# An antibody Fv against a DUF2203 family protein

The target is a DUF2203 family protein from Acidimicrobiales, and the sequence used may be a single domain of it.

Target sequence: MDSIGDIENVGMIEARHAKVTSTDKTTNLDVPVTGDLTLDEMEAVLLDSAIELGLYFSRITVLGTKQYPGNRHWHLKQGPGQRGCLDVTYWPAGPLMWISMRNYEPAWVHAYGSRLGSELKRRFA

Starting Fv: VH: QVQLVQSGAEVKKPGASVKVSCKASGYTSTFYEINWVRQAPGQGLEWIGVIYYVYGQIWLDQKFKDRVTITVDKSTSTAYMELSSLRSEDTAVYYCARSDQIQGALRYWGQGTLVTVSS VL: EIVLTQSPATLSLSPGERATLSCRASESVDDRDERLLNWFQQKPGQPPKLLIHAADNLESGVPSRFSGSGSGTDFTLTISSLEPEDFAVYFCQQYDDFVTTFGGGTKVEIK

This is the structural model for those sequences.
């Protein structure tokens, strides 16, 4: 079982293959994607996967970096009063999809990040 | 343009129930929520609860969890809030409001429904 | 639950004066780079009107004399020069993703 902590120091806008020397550490989990899904189609897939896990979209936004123009970025949470946030990004132009889990988040973030990653891999297999 | 239109004023006796409706128009997305907020005369705003349309998920303030039922009729785009076991302190204007999921900002408000509870 | 405490409860001022309204949260309302604290104006017989979202973002059509500032637990609404239409009650609101709370309000009234 992986530790609660995140041993990679990556900011949210630098989710994939990046390491930041800040106090924030992030673990990124790549989700293999093989289709030409639009942002809305991917959001629908992600919503179904999130519901299966009891996760809710708390925000739907865009990473601010110029590196992934046309991306969509989701915050997933367990509900009110539950600290922690699981981040998901889809960039259709790649295509690239990844899940980001910050080091200082509660243990559930890392556990559910792995479960979400597995669920999404099944849908794209 | 989003518009929220609520049902008319109601006068109720203690112990009764009231069901306030909120009809939404001008929206095209299932990713939105309807909040219920009340305001007693001369008092501040009190959040009652929310229904997340796309999930069917409801969260209520603990104060109301045993007395409030929130529902949505998708075919008419109408949300309902029912408050049971009414007391005089439930006299208030009841508002529905739509938040922007991204920012939680209650940007669109219904006109309010006055509920008066008196013997 | 996050408690929002607004002060003062009443602010008695004249047109042209600066109004400074405080909202203090029992816990930080920051989420990542966003401050999930909003400001509303309410006049008698009307629903609240959103003025500022995310601490300092003016809503469309809100005059530039309104501004918001703050982070963490301490937030301020400033009206740089009061106009007659600004005498109203002001509420802060925090959003905890799925649930929300309001402050008790600050009434800005004519001195």
């Amino acid at each position: 079982m992986d530790s609660i902590g995140d041993i990679e120091n990556v900011g949210m806008i630098e989710a994939r293959h990046a390491k930041v020397t800040s106090t924030d550490k992030t673990t990124n989990l790549d989700v293999p994607v093989t289709g030409d899904l639009t942002l809305d189609e991917m959001e629908a897939v992600l919503l179904d996967s999130a519901i299966e896990l009891g996760l809710y979209f708390s925000r739907i936004t865009v990473l601010g970096t110029k590196q992934y123009p046309g991306n969509r970025h989701w915050h997933l949470k367990q509900g009110p009063g539950q600290r922690g946030c699981l981040d998901v990004t889809y960039w259709p132009a790649g295509p690239l999809m990844w899940i980001s889990m910050r080091n200082y988040e509660p243990a559930w973030v890392h556990a559910y990040g792995s479960r979400l990653g597995s669920e999404l891999k099944r849908r794209f297999a | 343009q989003v518009q929220l239109v609520q049902s008319g004023a109601e006068v109720k006796k203690p112990g009764a129930s009231v069901k306030v409706s909120c009809k939404a128009s001008g929206y095209t997305s299932t990713f939105y929520e309807i909040n219920w907020v009340r305001q007693a005369p001369g008092q501040g705003l009190e959040w009652i609860g929310v229904i997340y349309y796309v999930y069917g998920q409801i969260w209520l303030d603990q104060k109301f969890k045993d007395r409030v039922t929130i529902t949505v009729d998708k075919s008419t785009s109408t949300a309902y809030m029912e408050l049971s076991s009414l007391r005089s302190e439930d006299t208030a204007v009841y508002y529905c409001a739509r938040s922007d999921q991204i920012q939680g900002a209650l940007r669109y408000w219904g006109q309010g429904t006055l509920v008066t509870v008196s013997s | 639950e996050i408690v929002l405490t607004q002060s003062p409860a009443t602010l008695s001022l004249s047109p042209g004066e600066r109004a400074t309204l405080s909202c203090r949260a029992s816990e930080s309302v920051d989420d990542r780079d966003e401050r999930l604290l909003n400001w509303f104006q309410q006049k008698p017989g009307q629903p609240p009107k959103l003025l500022i979202h995310a601490a300092d973002n003016l809503e469309s059509g809100v005059p530039s004399r309104f501004s918001g500032s703050g982070s963490g637990t301490d937030f301020t609404l400033t009206i740089s020069s009061l106009e007659p239409e600004d005498f109203a009650v002001y509420f802060c609101q925090q959003y905890d993703d799925f649930v929300t709370t309001f402050g008790g309000g600050t009434k800005v009234e004519i001195k």

The site spans a helix bearing Glu43, Leu47 and Ile51, a strand from Tyr56 to Ile60, and Lys77 with the loop that follows it. Binder residues take H: or L: for the heavy or light chain, numbered sequentially along each; target residues have no prefix. All structures and binding effects here are computed rather than measured.

## The CDR3 loops, H:Trp59 and the target loop after Lys77

The first variant combines H:Ser99Arg + L:Asp96Tyr. The serine has no steady contact with the target, and the aspartate only grazes Gly81. If you make both edits, predicted binding goes up.

H:Arg99 hydrogen-bonds to the Ser58 backbone. L:Tyr96 lies against Arg83, hydrogen-bonds to the Gly84 backbone and uses its own backbone to bond with Lys77, which loses its salt bridge to L:Asp97. Engaging these nearly idle positions probably outweighs that loss, though neither edit can be credited alone. This variant becomes the parent.

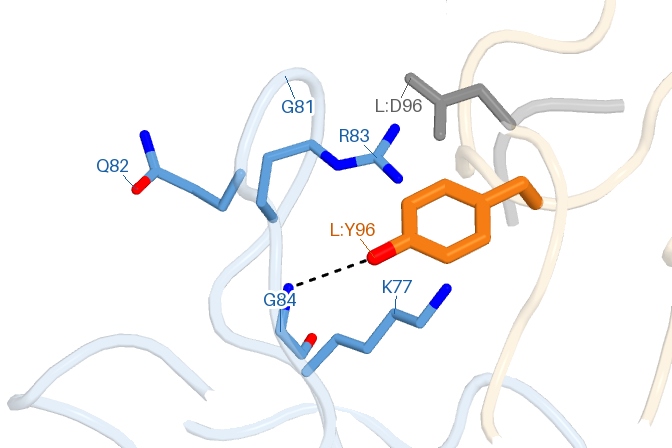
L:Asp96Tyr beside Lys77, Gly81, Arg83 and Gly84, with the old side chain gray, the new one orange and target residues blue. These views use one predicted model apiece and draw its polar contacts as dashes; the text counts only contacts that most of the models share.

L:Phe98Pro replaces a ring that touches Tyr56, Phe57 and Ser58 as well as Lys77, Gly79 and Pro80. In this variant, the modelled hold on the target is weaker. Proline retains only Tyr56, Gly79 and Pro80, and seems too short to fill the space between strand and loop. The parent stays.

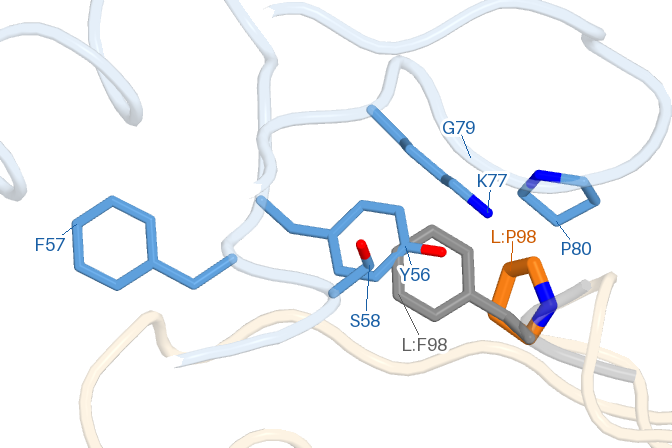
L:Phe98Pro among Tyr56, Phe57, Ser58, Lys77, Gly79 and Pro80.

H:Trp59Glu + L:Tyr96Gln replaces the tryptophan resting on Tyr56 and Pro80 and the tyrosine engaging Lys77, Arg83 and Gly84. According to the structural model, the pair greatly decreases binding. The glutamate just brushes Pro80, the glutamine finds no lasting partner, and the Fv shifts, losing the bond from H:Arg99 to Ser58. Lost aromatic packing is a likely cause, but each edit's share is unknown.

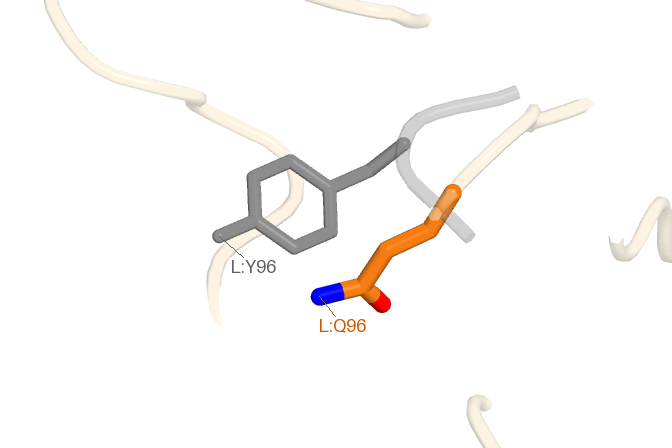
L:Tyr96Gln, with the old binder overlaid on the new pose and no target residue near enough to draw.

L:Asp97Tyr changes a residue that touches Pro80 and hydrogen-bonds to the Gly81 backbone. The prediction is a regression from the parent. Tyrosine contacts Lys77 and Pro80 but gives up the Gly81 bond, while the L:Glu27 salt bridge to Arg83 and the L:Tyr96 bond to Lys77 also disappear. A small hydrogen-bond acceptor appears to suit this loop better than a bulky ring.

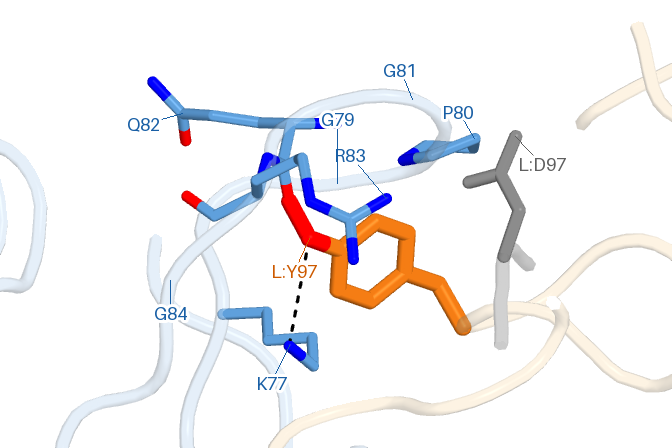
L:Asp97Tyr beside Lys77 and the loop from Gly79 to Gly84.

## The heavy chain around Phe57 and Ile60

H:Phe31Arg removes a CDR-H1 ring lying against Phe57 and Ile60. If you make this edit, predicted binding stays about level. Arginine keeps the Ile60 contact and forms a salt bridge with Glu43, but sits near the similarly charged Arg72. The attraction may simply offset that repulsion and the lost Phe57 contact. The parent keeps phenylalanine.

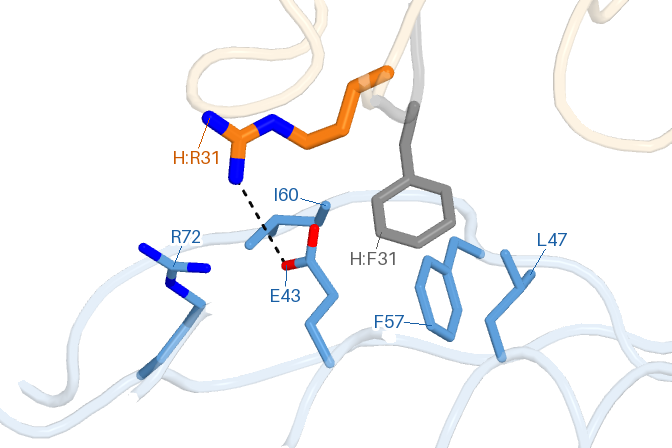
H:Phe31Arg with Glu43, Leu47, Phe57, Ile60 and Arg72.

H:Trp59Tyr + H:Gln101Tyr alters the tryptophan on Tyr56 and Pro80 and a glutamine whose backbone pairs with that of Ile60. In this variant, the computed hold is weaker. H:Tyr59 hydrogen-bonds to Tyr56 and still meets Pro80; H:Tyr101 touches Ser58 but loses the backbone pairing. Either that missing bond or the smaller ring at H:59 could be responsible, and neither edit is kept.

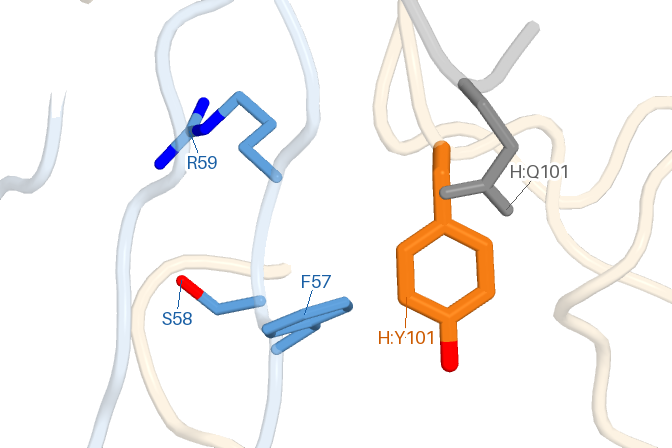
H:Gln101Tyr beside Phe57, Ser58 and Arg59.

H:Gln101Leu changes only that glutamine, the backbone partner of Ile60. According to the structural model, it increases binding. Leucine preserves the pairing and lies along Phe57, Ser58, Arg59 and Ile60. H:Tyr52 also settles against Tyr56 and Phe57, bonding to the latter's backbone. A moderately sized hydrophobic side chain probably covers the strand's nonpolar surface without pushing the backbones apart. This variant is the new parent.

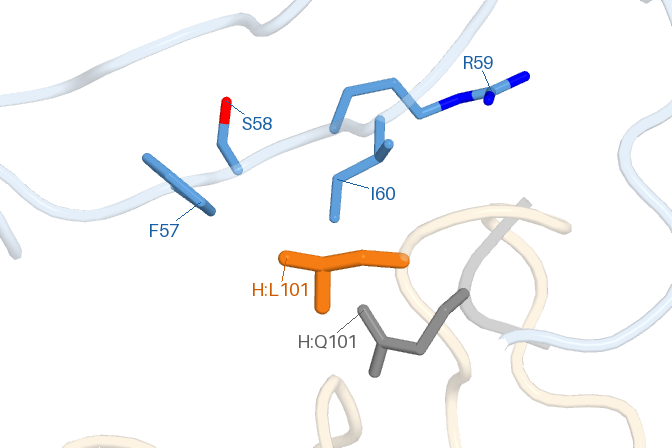
H:Gln101Leu along Phe57 to Ile60, with the old binder overlaid on the new pose.

## CDR-L2 and the neighbor of H:Leu101

L:Ala54Gly trims a CDR-L2 residue with no consistent target contact. The prediction is essentially no change from the parent. Glycine makes no steady contact either, which probably explains the result, although L:Arg32 picks up His75 and Cys85, and L:Phe98 reaches Phe57. The edit is not carried forward.

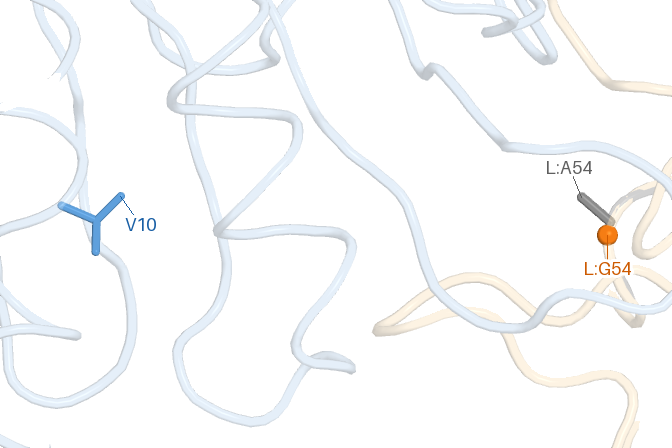
L:Ala54Gly with the target's Val10.

H:Ile102Ser replaces a CDR-H3 residue that leans on Ile60 and bonds through its backbone to Arg59. If you make this edit, expected binding stays roughly where it was. Serine only skims Ile60 and the Arg59 bond is gone, suggesting that those contacts contribute little. The parent retains isoleucine.

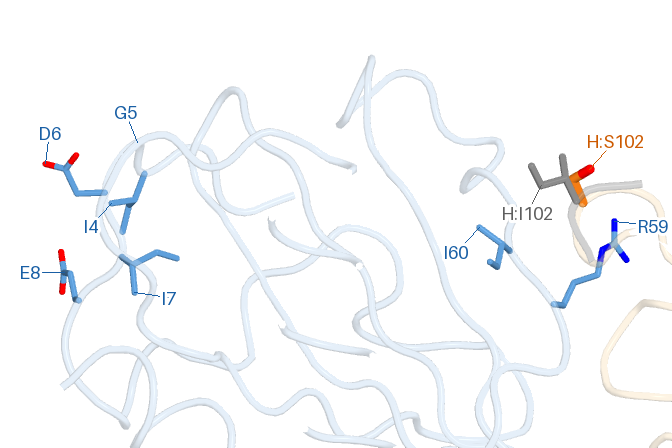
H:Ile102Ser near Arg59, Ile60 and the target segment from Ile4 to Glu8.

## The helix around Glu43 and Leu47

H:Phe31Arg returns on the current parent, where the ring contacts Glu43, Leu47, Phe57 and Ile60. In this variant, the predicted hold is weaker. Arginine makes only glancing contact with Glu43, Ala44, Leu47 and Phe57, without a salt bridge, and H:Leu101 loses Ser58. The ring now has more partners to lose and arginine offers little in return, which may be why an edit tolerated earlier carries a cost here.

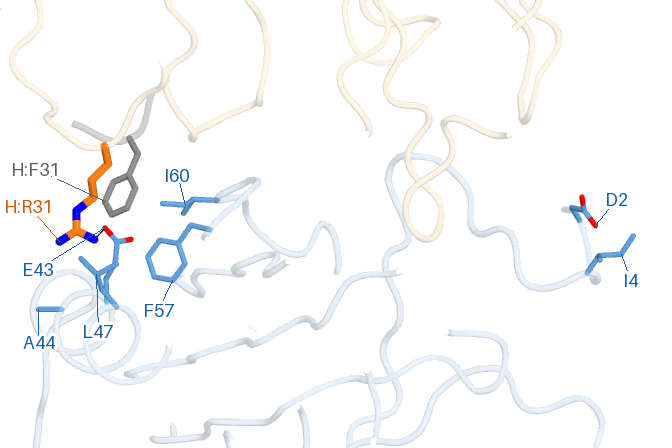
H:Phe31Arg among Glu43, Ala44, Leu47, Phe57 and Ile60.

H:Val54Leu lengthens a CDR-H2 side chain that scarcely reaches Leu47. According to the structural model, it decreases binding. Leucine does pack against Leu47, but H:Tyr52 loses its packing with Phe57, as H:Leu101 does with Ser58. The added bulk may nudge the heavy chain away from its fit on the strand.

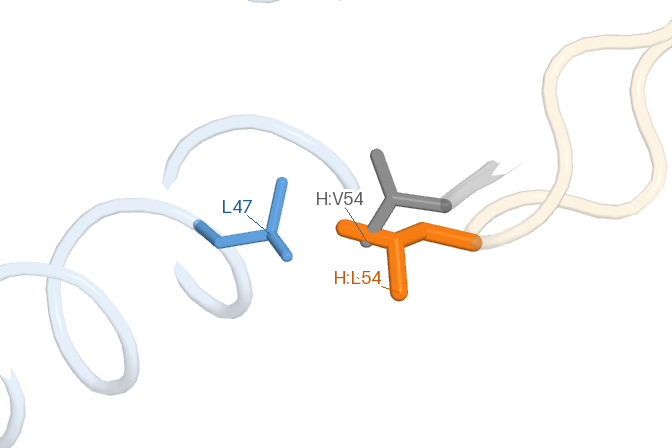
H:Val54Leu beside Leu47.

H:Phe31Arg + L:Phe98Pro removes both the heavy-chain ring between helix and strand and the light-chain ring on Tyr56, Ser58, Lys77, Gly79 and Pro80. The prediction is a large regression from the parent. Arginine forms salt bridges with Asp40 and Glu43 but lies near Arg72 and leaves the hydrophobic patch. Proline gives up Ser58 and Lys77, and H:Tyr52 disengages from Phe57. Each edit has been unfavorable alone, so their costs plausibly add up despite the new charge pairs.

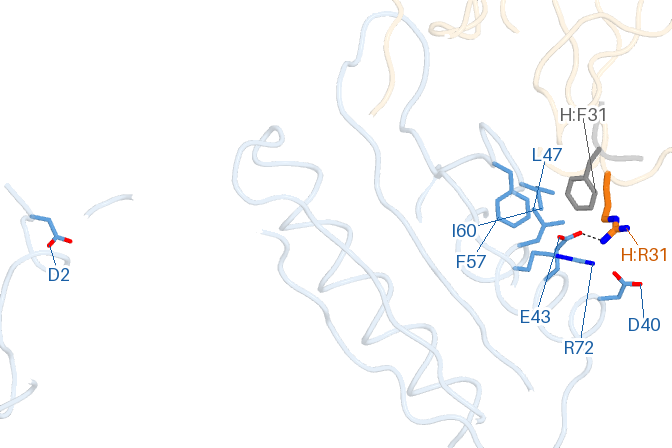
H:Phe31Arg with Asp40, Glu43, Leu47, Phe57, Ile60 and Arg72.

## The strand around Tyr56 and Ser58

L:Phe98Asn puts a small polar residue in place of the ring that reaches from Tyr56 and Ser58 across to Lys77, Gly79 and Pro80. If you make this edit, predicted binding falls sharply. Asparagine contacts only Ser58, hydrogen-bonding to its backbone. The Fv shifts, and H:Phe31 comes away from Leu47 and Phe57. Together with the proline result, this suggests that the ring's broad surface helps seat the whole Fv.

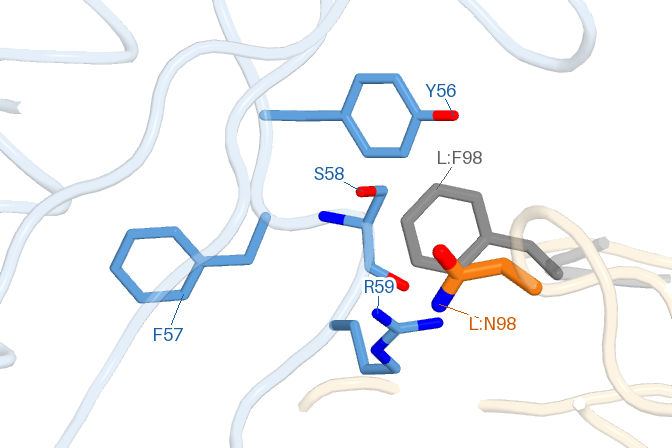
L:Phe98Asn beside Tyr56 to Arg59, with the old binder overlaid on the new pose.

H:Gln57Ile replaces a glutamine that both touches and hydrogen-bonds to Tyr56. In this variant, the modelled hold is weaker. Isoleucine keeps the contact, but its side chain cannot hydrogen-bond. H:Tyr55 also loses its bond to the Leu55 backbone, and H:Tyr52 its packing with Phe57. Tyr56 appears to prefer a polar partner here, and the parent stays.

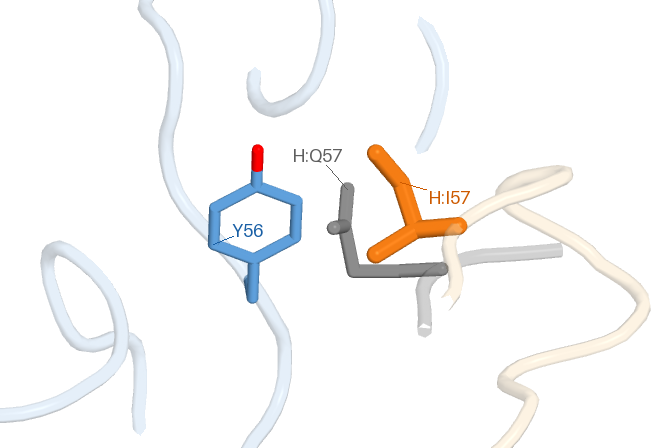
H:Gln57Ile beside Tyr56.

## The whole interface

The best design overall carries H:Ser99Arg + H:Gln101Leu + L:Asp96Tyr. It is predicted to bind far better than the starting Fv, with a confidently modelled interface.

Final Fv: VH: QVQLVQSGAEVKKPGASVKVSCKASGYTSTFYEINWVRQAPGQGLEWIGVIYYVYGQIWLDQKFKDRVTITVDKSTSTAYMELSSLRSEDTAVYYCARRDLIQGALRYWGQGTLVTVSS VL: EIVLTQSPATLSLSPGERATLSCRASESVDDRDERLLNWFQQKPGQPPKLLIHAADNLESGVPSRFSGSGSGTDFTLTISSLEPEDFAVYFCQQYYDFVTTFGGGTKVEIK

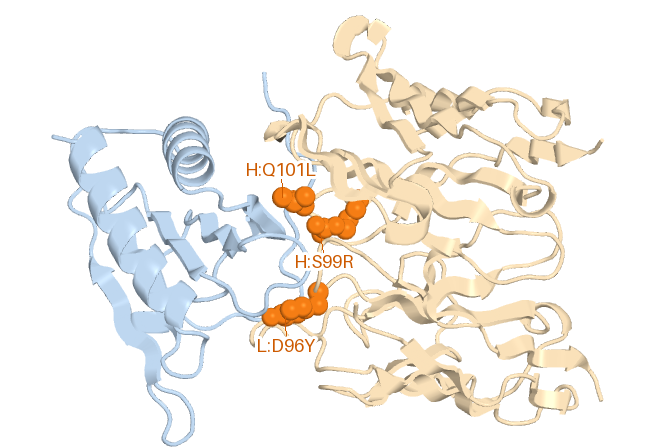
The final complex, with the target pale blue, the binder pale orange and side chains that differ from the start as orange spheres.

The predictions favor a binder that covers the Tyr56 to Ile60 strand with nonpolar side chains while hydrogen-bonding to its backbone. That means phenylalanine at L:98 to link strand and loop, phenylalanine at H:31 to link strand and helix, and leucine at H:101 with its Ile60 pairing intact. H:Tyr52 and H:Tyr55 add packing and backbone bonds, though neither is varied. H:Arg99, L:Tyr96 and H:Trp59 look worth keeping, on evidence from paired edits only.

Polar side chains are favored at H:57 and L:97, where glutamine bonds to Tyr56 and aspartate to the Gly81 backbone, while L:54 and H:102 tolerate the smaller residues tried. The predictions argue against trading interface rings for charged or small residues, and against extra bulk at H:54 or L:97, where a local contact comes at the expense of others.